User: The target is a laminin EGF-like domain-containing protein from Gnathostomata, and the starting binder is a nanobody.
Target sequence: MIMWFVAVSLLFQGDHCEKCKPLYVGSAVGGGTCRPCREFCRGNSAVCLSRDEHKRALDHPQDHPLDPDSIVQWVSEGPTEDSAVCVSCQNNSVGDKCESCLSGYFLLQGKCDK
Starting nanobody sequence: QVQLVETGGGLVQAGGSLRLSCATSGFSFNNARMGWYRQAPGKERELVASIDYYGDANYADSVKGRFTISRDNAKNTISLEMNSLKPDDTAVYYCNIVYTYGSYSDNWGQGTQVTVSS

This is the structural model for those sequences.
Amino acid sequence: MIMWFVAVSLLFQGDHCEKCKPLYVGSAVGGGTCRPCREFCRGNSAVCLSRDEHKRALDHPQDHPLDPDSIVQWVSEGPTEDSAVCVSCQNNSVGDKCESCLSGYFLLQGKCDK
Amino acid sequence: QVQLVETGGGLVQAGGSLRLSCATSGFSFNNARMGWYRQAPGKERELVASIDYYGDANYADSVKGRFTISRDNAKNTISLEMNSLKPDDTAVYYCNIVYTYGSYSDNWGQGTQVTVSS
């Protein structure tokens, strides 16, 4: 029933499931829900951007600060999972999703350990 | 703290090739434009190639078409493929951050010597 499906969708959206708020990531391809960038980035970054937004930020850094408090001022929506890049990976993590460990480290109990 | 380790230099005849590699740590690699610099005897250090996280590369005119910069974002490394080497390419080669967000120390590695003989 189309009416039931629309009503359920509205109950689960803040902004729209296919368009997440800044600092959240998601898409219909990713399951139609939004989750925090910190979860998507394995706890190693609070910020994820689309590749296009990250590229634009790198090209014009004065206008595009990357800290969580500032990013909501110039990012209008969070990225889809297919387009997302985690920025400023921490805890010796590397990769587009902070999913790997820096050379000389290996994954031990969910952390990059030496 | 920023760490940069260059490898792959050596002695090569003119027309030959070398591949340099740079292991990096201590900064947000995915936000950095990385570059290869070189310093020949009696000259200032100069940027010869740079690359952003997405592969957008720039080259000095003197190396364009002969050198290729690349990066491995899964390993936080950059590389420089150098082809058709000339004696004028003889220098110590360094990798470093060209620019990135925030403050970072301006550390240089020891570099790797490239010597091109005639």
No binding measurement enters this discussion; structures and outcomes alike are computed. Residues are numbered straight along each chain. Consider S28T in CDR1 together with D106E in CDR3. What do the old residues do, and how does the design fare?

Model: The nanobody's S28 only grazes the target's S88, and D106 has no steady target contact. The pair is favored by the calculation, so both swaps carry forward into the running best. T28 still only grazes S88, and E106 still touches nothing steadily. Elsewhere, the binder's Y53 now rests against the target's H54, while N30 loses its contacts with C86, V87 and S88. These mixed changes don't clearly explain the gain, and the pair doesn't show which swap matters.

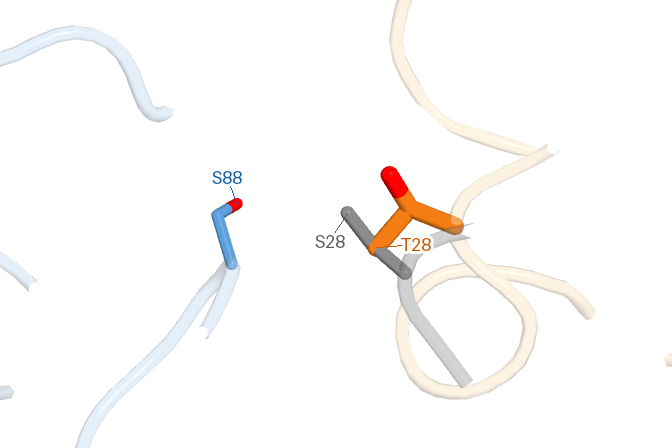
S28T beside the target's S88, with the old side chain in gray, the new one in orange and the target in blue. These views use one predicted model apiece and draw its polar contacts as dashes; the discussion ignores those that don't recur across predictions.

User: Now take D52E and Y53F, both in CDR2. One keeps the charge, and the other removes only a hydroxyl.

Model: In the running best, D52 forms a salt bridge with the target's K55, though the like-charged D59 is also close. Y53 lies against H54 and hydrogen-bonds to D96. With both swaps, predicted affinity decreases sharply, and the running best stands. The model no longer settles on a trustworthy placement, so there are no new contacts to read. Losing the Y53 hydroxyl probably costs the bond to D96, but the longer E52 could also contribute.

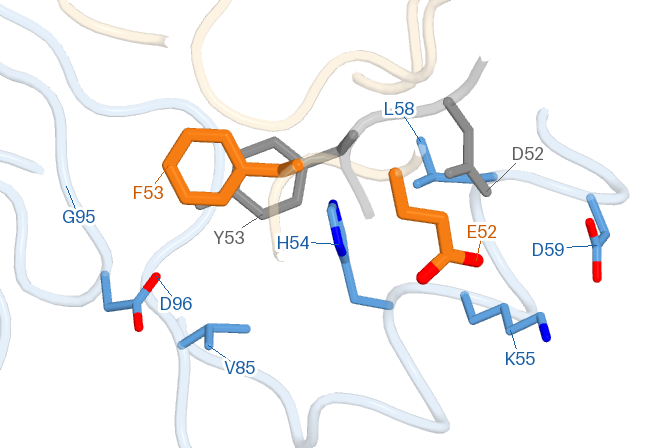
D52E and Y53F, shown with target residues including H54, K55, D59 and D96.

User: What about D56Y in CDR2 with T100M in CDR3?

Model: D56 makes a salt bridge with the target's K55, while T100 has only a slight contact with P61. This design is far inferior by the score and is not kept. Its binding position can't be predicted with confidence. A likely factor is that tyrosine has no negative charge to offer K55, though T100M may share the blame.

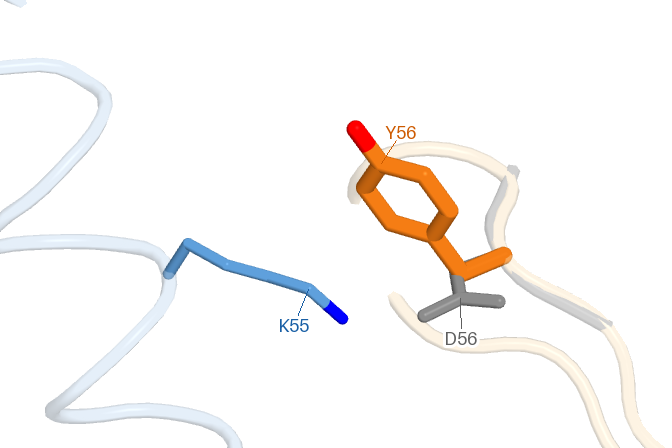
D56Y laid onto the earlier design's pose, near the target's K55.

User: Next, A32V in CDR1 and Y54F in CDR2. What does each old residue contribute?

Model: A32 has no steady contact with the target. Y54 is much busier: it lies against R51, H54, K55 and L58 and hydrogen-bonds to H54. The calculation strongly disfavors the pair, leaving the running best as it was. No dependable interface emerges for the variant. Phenylalanine keeps the ring but lacks the hydroxyl, so a lost bond to H54 is a plausible cause; the effect of A32V can't be separated from it.

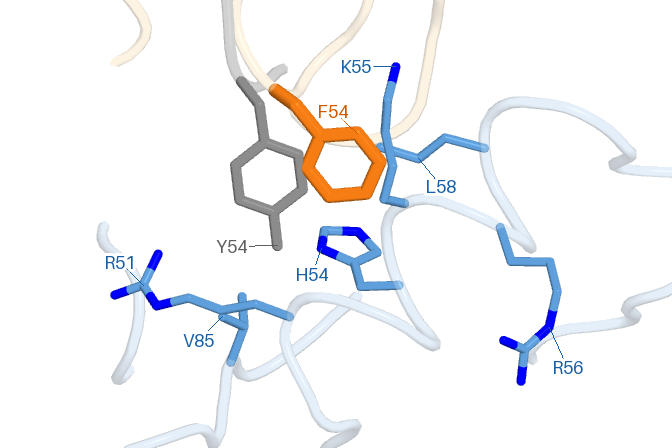
Y54F laid onto the earlier design's pose, among target residues including R51, H54, K55 and L58.

User: Suppose Y54F is paired with D56G instead, so that both swaps fall in CDR2.

Model: Y54 has the same broad contact with R51, H54, K55 and L58, plus its hydrogen bond to H54, and D56 has its salt bridge with K55. Predicted affinity drops by a large margin, and neither swap is adopted. The modelled complex is too uncertain to supply replacement contacts. Glycine has no side chain to carry a charge, and phenylalanine has no hydroxyl, so two polar links are probably lost together.

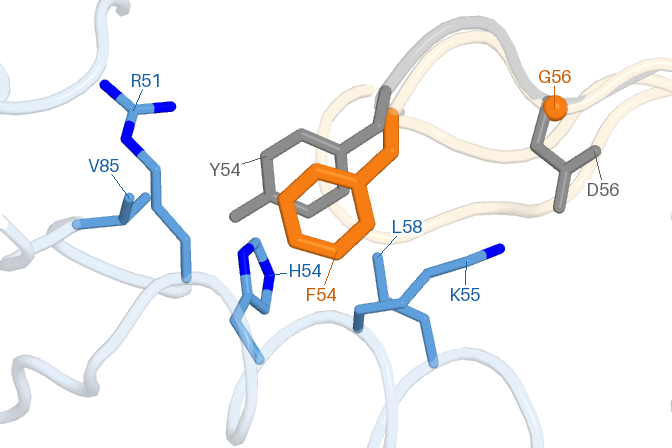
Y54F and D56G laid onto the earlier design's pose, with the target's R51, H54, K55 and L58 among the residues drawn.

User: And Y53S in CDR2 with Y99R in CDR3?

Model: Y53 touches the target's H54 and hydrogen-bonds to D96; Y99 rests on P61. By the score, this design is much inferior to the running best, which remains in place. The prediction gives no reliable docking to examine. Serine retains a hydroxyl but not the ring, so it probably can't replace both roles of Y53. Y99R also puts a charge where an aromatic ring met proline, and the two effects can't be told apart.

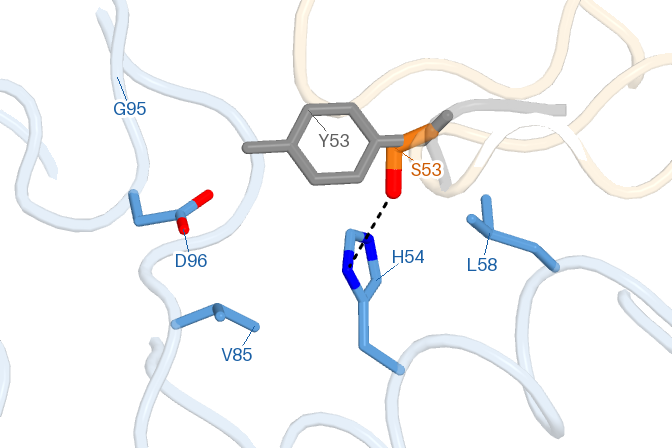
Y53S, shown with target residues including H54, L58 and D96.

User: Consider D56Q in CDR2 and Y101L in CDR3.

Model: D56 pairs with the target's K55 through a salt bridge. Y101 sits against P65 and L66 and hydrogen-bonds to D67. The combination is heavily disfavored by the calculation, and the running best keeps both original residues. No firm binding arrangement is predicted. Glutamine is polar but uncharged, while leucine is greasy but has no hydroxyl; either loss could matter, and this design doesn't isolate them.

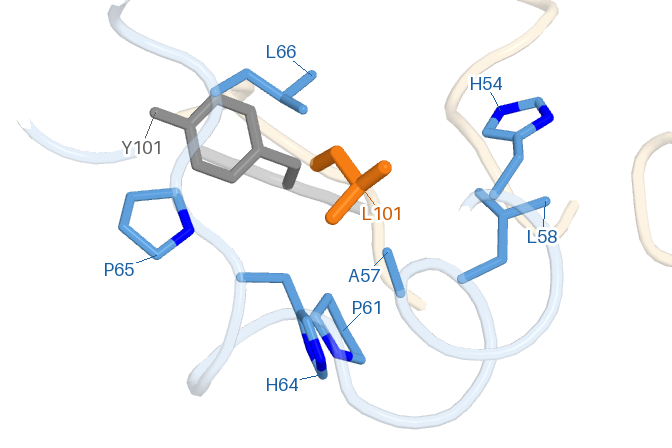
Y101L, shown with target residues including P61, H64, P65 and L66.

User: R33 is a positive residue in CDR1. What happens with R33D, combined with T100M in CDR3?

Model: R33 lies near the target's K55, a pairing of like charges, and T100 makes slight contact with P61. Even so, predicted affinity falls steeply, and the design is set aside. The model can't place it dependably on the target. On paper, a negative residue should suit K55 better, so the listed contacts don't explain the result. T100M is a possible contributor.

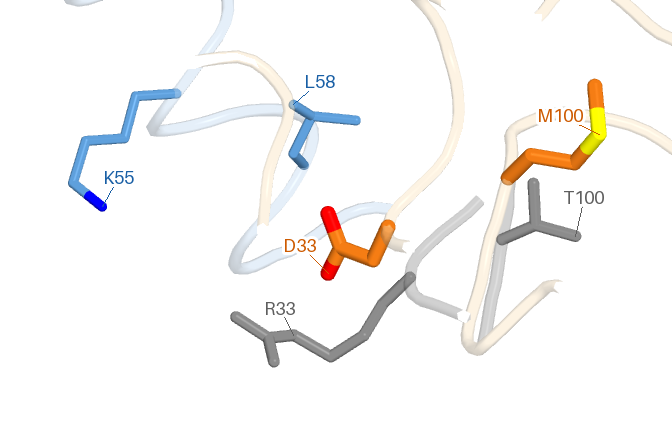
R33D and T100M, shown with the target's K55 and L58.

User: Take N30H in CDR1 with Y54F in CDR2.

Model: N30 now has only a light contact with the target's L58, whereas Y54 covers R51, H54, K55 and L58 and hydrogen-bonds to H54. The score rates the pair far below the running best, which is retained. Once more, the variant has no well-defined predicted interface. The missing hydroxyl at position 54 is a reasonable suspect, but the bulkier histidine at position 30 may also interfere.

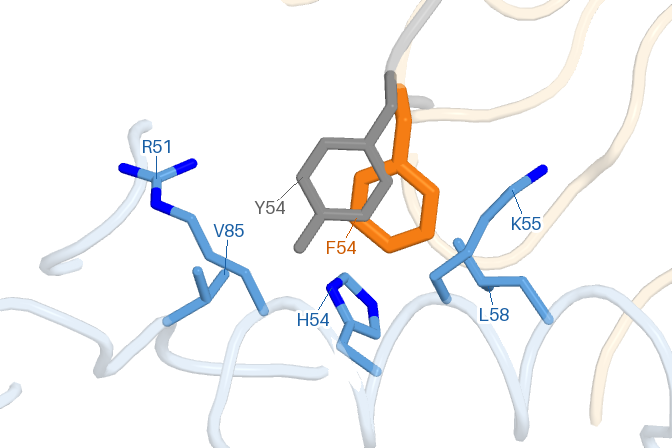
Y54F laid onto the earlier design's pose, beside target residues including R51, H54, K55 and L58.

User: How about N31Y in CDR1 and Y53L in CDR2?

Model: N31 hydrogen-bonds to the target's S88, while Y53 contacts H54 and hydrogen-bonds to D96. This design is strongly disfavored by the calculation, so the running best doesn't change. Its modelled position is not reliable enough to describe contacts. Leucine offers neither a ring nor a polar group, which probably hurts at position 53. A large tyrosine replacing N31 could disturb the contact with S88 as well.

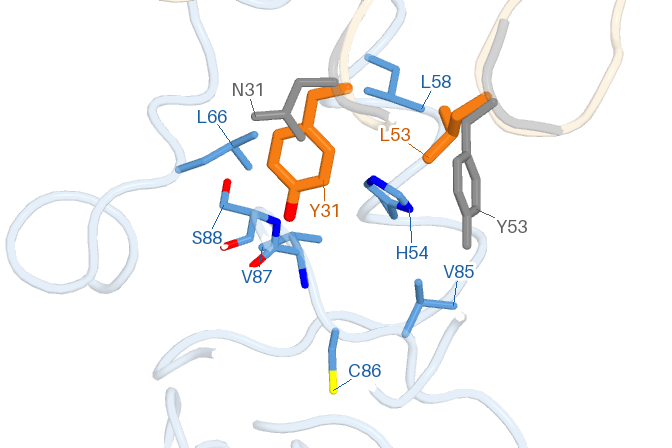
N31Y and Y53L laid onto the earlier design's pose, with the target's H54, L66, V87 and S88 among the residues drawn.

User: D52R reverses a charge in CDR2, and Y101P replaces an aromatic residue in CDR3. What do those positions do beforehand?

Model: D52 forms a salt bridge with the target's K55 and sits near the like-charged D59. Y101 contacts P65 and L66 and hydrogen-bonds to D67. With both changed, the design is inferior by a wide margin and goes no further. A convincing bound structure is missing. Arginine would repel K55, and proline lacks the hydroxyl and ring of tyrosine, so both swaps are plausible causes.

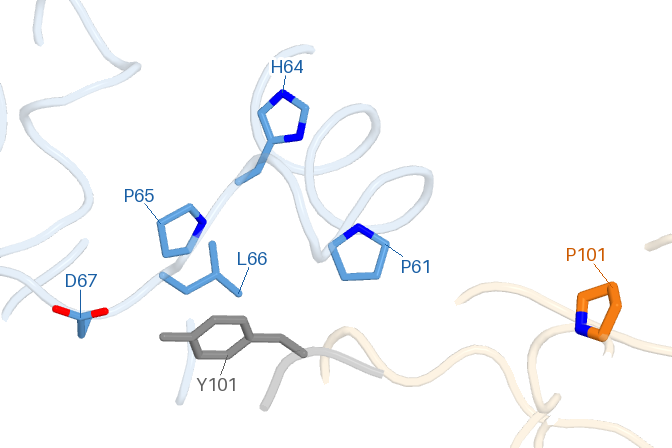
Y101P laid onto the earlier design's pose, near target residues including P61, P65, L66 and D67.

User: Now Y99W and T100L, neighbors in CDR3.

Model: Y99 rests against the target's P61, which T100 also touches lightly. The predicted affinity of the pair is much lower, and the running best holds. The calculation finds no placement it can support. Tryptophan is still aromatic, so loss of aromaticity can't be the reason at position 99. Extra bulk at either position may be poorly tolerated, but the contacts don't settle it.

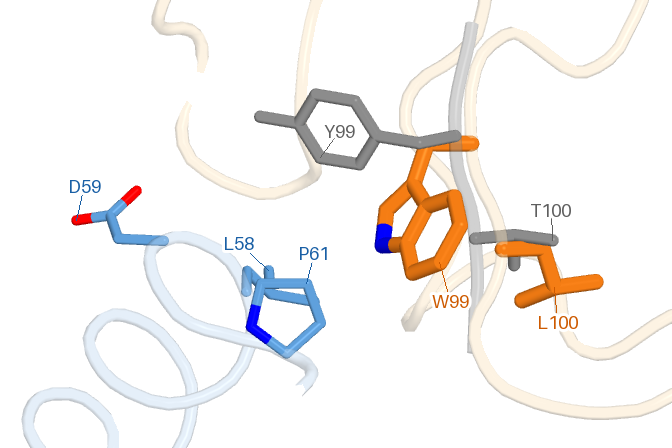
Y99W and T100L, shown with the target's L58, D59 and P61.

User: What of R33L in CDR1 with Y54R in CDR2?

Model: R33 is close to the like-charged K55 of the target. Y54 spreads over R51, H54, K55 and L58, with a hydrogen bond to H54. The calculation disfavors this design strongly, and neither swap is kept. The variant's binding position remains unresolved. Y54R places a positive charge beside R51 and K55, so repulsion is a likely problem. The part played by R33L is unclear.

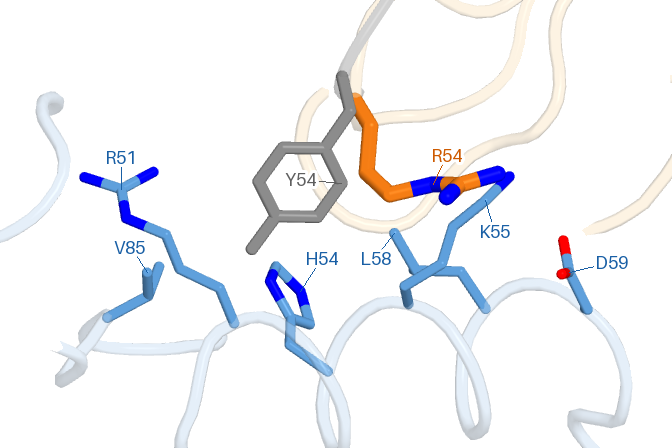
Y54R laid onto the earlier design's pose, among target residues including R51, H54, K55 and D59.

User: Consider Y54S in CDR2 and Y99M in CDR3.

Model: Y54 makes its wide contact with the target's R51, H54, K55 and L58 and its hydrogen bond to H54; Y99 meets P61. Both original residues stay, because the design scores far worse than the running best. Its modelled interface can't be trusted. Serine is too small to cover the surface that Y54 covers, which probably contributes, though Y99M is changed at the same time.

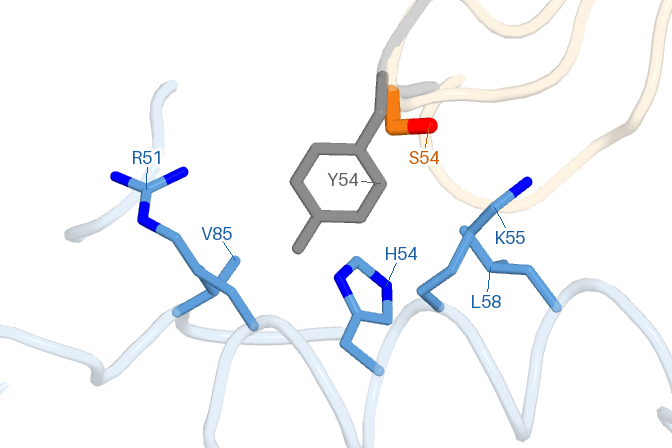
Y54S laid onto the earlier design's pose, beside the target's R51, H54, K55 and L58, among others.

User: And D52N with Y53F, again both in CDR2?

Model: D52 provides the salt bridge to the target's K55, with D59 nearby as a like charge. Y53 contacts H54 and hydrogen-bonds to D96. Predicted affinity decreases greatly, so the running best is untouched. No stable answer emerges for how this variant sits. Asparagine removes the charge that pairs with K55, and phenylalanine removes the hydroxyl; the contacts make both losses plausible causes without separating them.

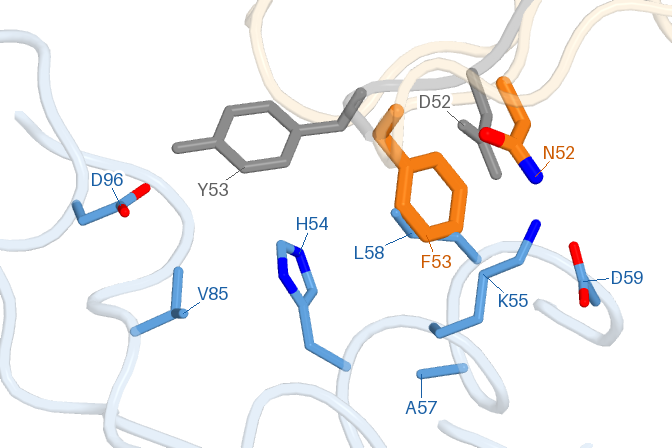
D52N and Y53F laid onto the earlier design's pose, with the target's H54, K55, D59 and D96 among the residues drawn.

User: Take N31F in CDR1 and Y101W in CDR3.

Model: N31 hydrogen-bonds to the target's S88, and Y101 contacts P65 and L66 while hydrogen-bonding to D67. The pair is far inferior by the score and isn't carried forward. The prediction leaves its docking uncertain. Phenylalanine can't make the side-chain hydrogen bond of N31, and tryptophan lacks the tyrosine hydroxyl, so lost polar contacts may be responsible.

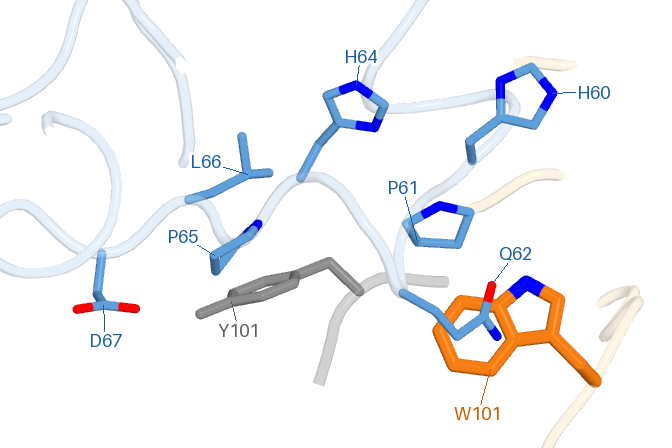
Y101W laid onto the earlier design's pose, near target residues including P61, P65, L66 and D67.

User: What about N30H and A32V, both in CDR1?

Model: N30 lightly touches the target's L58, and A32 has no steady target contact. Despite those modest roles, the design is strongly disfavored by the calculation, and the running best stays. A dependable pose is absent here too. The contacts don't explain so large a drop; added bulk within CDR1 is one possibility.

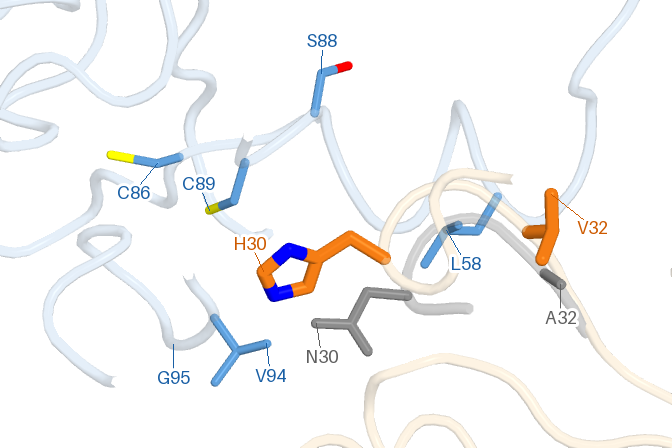
N30H and A32V, shown with target residues including L58, C86, S88 and V94.

User: Y53F and Y54Q change two adjacent tyrosines in CDR2. What is at stake?

Model: Y53 contacts the target's H54 and hydrogen-bonds to D96, while Y54 covers R51, H54, K55 and L58 and hydrogen-bonds to H54. The calculation puts predicted affinity far lower, and both tyrosines remain in the running best. The variant can't be positioned with confidence. Y53F loses a hydroxyl and Y54Q loses an aromatic ring, so both polar and surface contacts probably suffer.

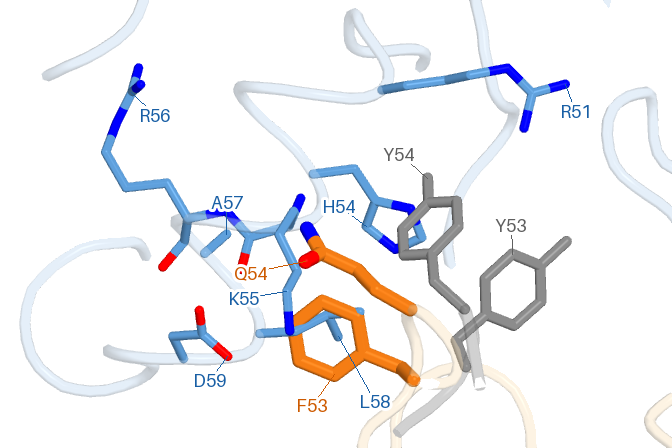
Y53F and Y54Q laid onto the earlier design's pose, beside target residues including R51, H54, K55 and L58.

User: Now T28S and F29Y in CDR1. The first restores the starting residue at position 28.

Model: T28 grazes the target's S88, and F29 has no steady target contact. This design is strongly favored by the calculation and becomes the running best. S28 now sits against S88 and hydrogen-bonds to the backbone of C89, while Y29 lightly touches V94. The pose also shifts: N30 regains a hydrogen bond to the backbone of C86, D52 reaches L58, and T100 hydrogen-bonds to the backbone of P61. Y99 gives up P61, and Y101 gives up P65. The smaller serine may permit a closer fit, but the swaps come together, so neither earns sole credit.

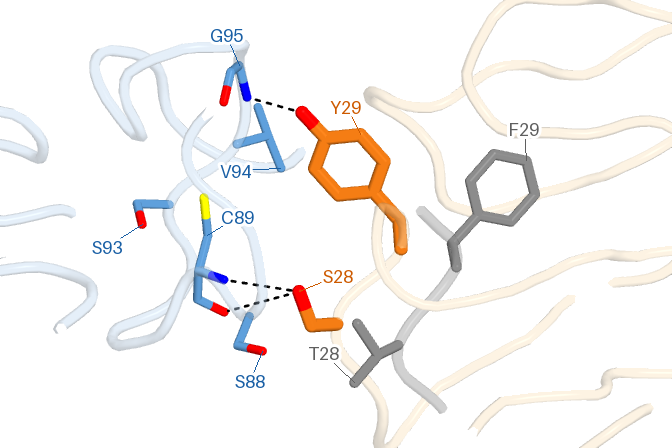
T28S and F29Y, shown with target residues including S88, C89 and V94.

User: Which design is best overall?

Model: It is the one just described, far superior to the start by the score. It differs from the start by F29Y and D106E, since position 28 has returned to serine.
Final nanobody sequence: QVQLVETGGGLVQAGGSLRLSCATSGFSYNNARMGWYRQAPGKERELVASIDYYGDANYADSVKGRFTISRDNAKNTISLEMNSLKPDDTAVYYCNIVYTYGSYSENWGQGTQVTVSS

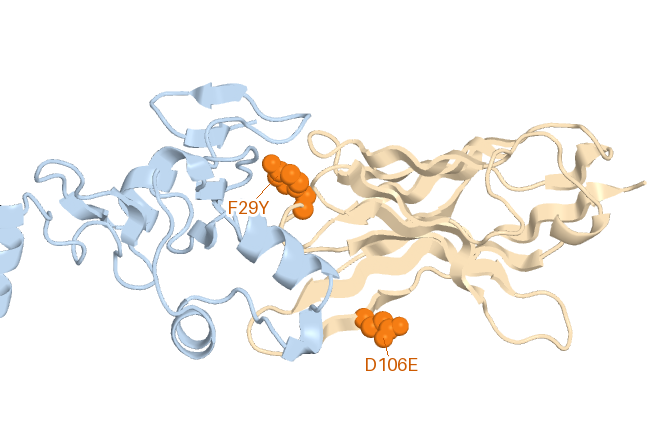
The whole final complex, with the target in pale blue, the binder in pale orange and the side chains that differ from the start as orange spheres.

User: What, then, does this target want from a binder?

Model: The predictions favor a polar, tyrosine-rich surface with well-placed negative charges. In CDR2, D52 and D56 both pair with the target's K55. Uncharged replacements fare badly at both positions, as does a positive one at 52. D52E also fails beside Y53F, so charge alone may not be enough.

Tyrosine is the safest choice at 53 and 54, where it combines a ring with a hydroxyl: Y53 serves H54 and D96, and Y54 serves R51, H54, K55 and L58. No replacement tried at either position is favored, including phenylalanine. Y101 follows the same pattern in CDR3, where the final model has it against L66, D67, P68 and S88.

In CDR1, the predictions favor small polar residues facing S88: S28, N30 and N31. R33 is also worth keeping, as it forms a salt bridge with D59 in the final model. In CDR3, T100 bonds to the backbone of P61, and larger greasy residues there appear only in disfavored designs. Y99 is less clear, because its contact with P61 disappears in the best design, yet no replacement tried there succeeds.

What to avoid is positive charge facing R51 and K55, loss of the tyrosine hydroxyls, and extra bulk in CDR1. These lessons carry some doubt, because every design changes two residues at once and no swap is tested alone.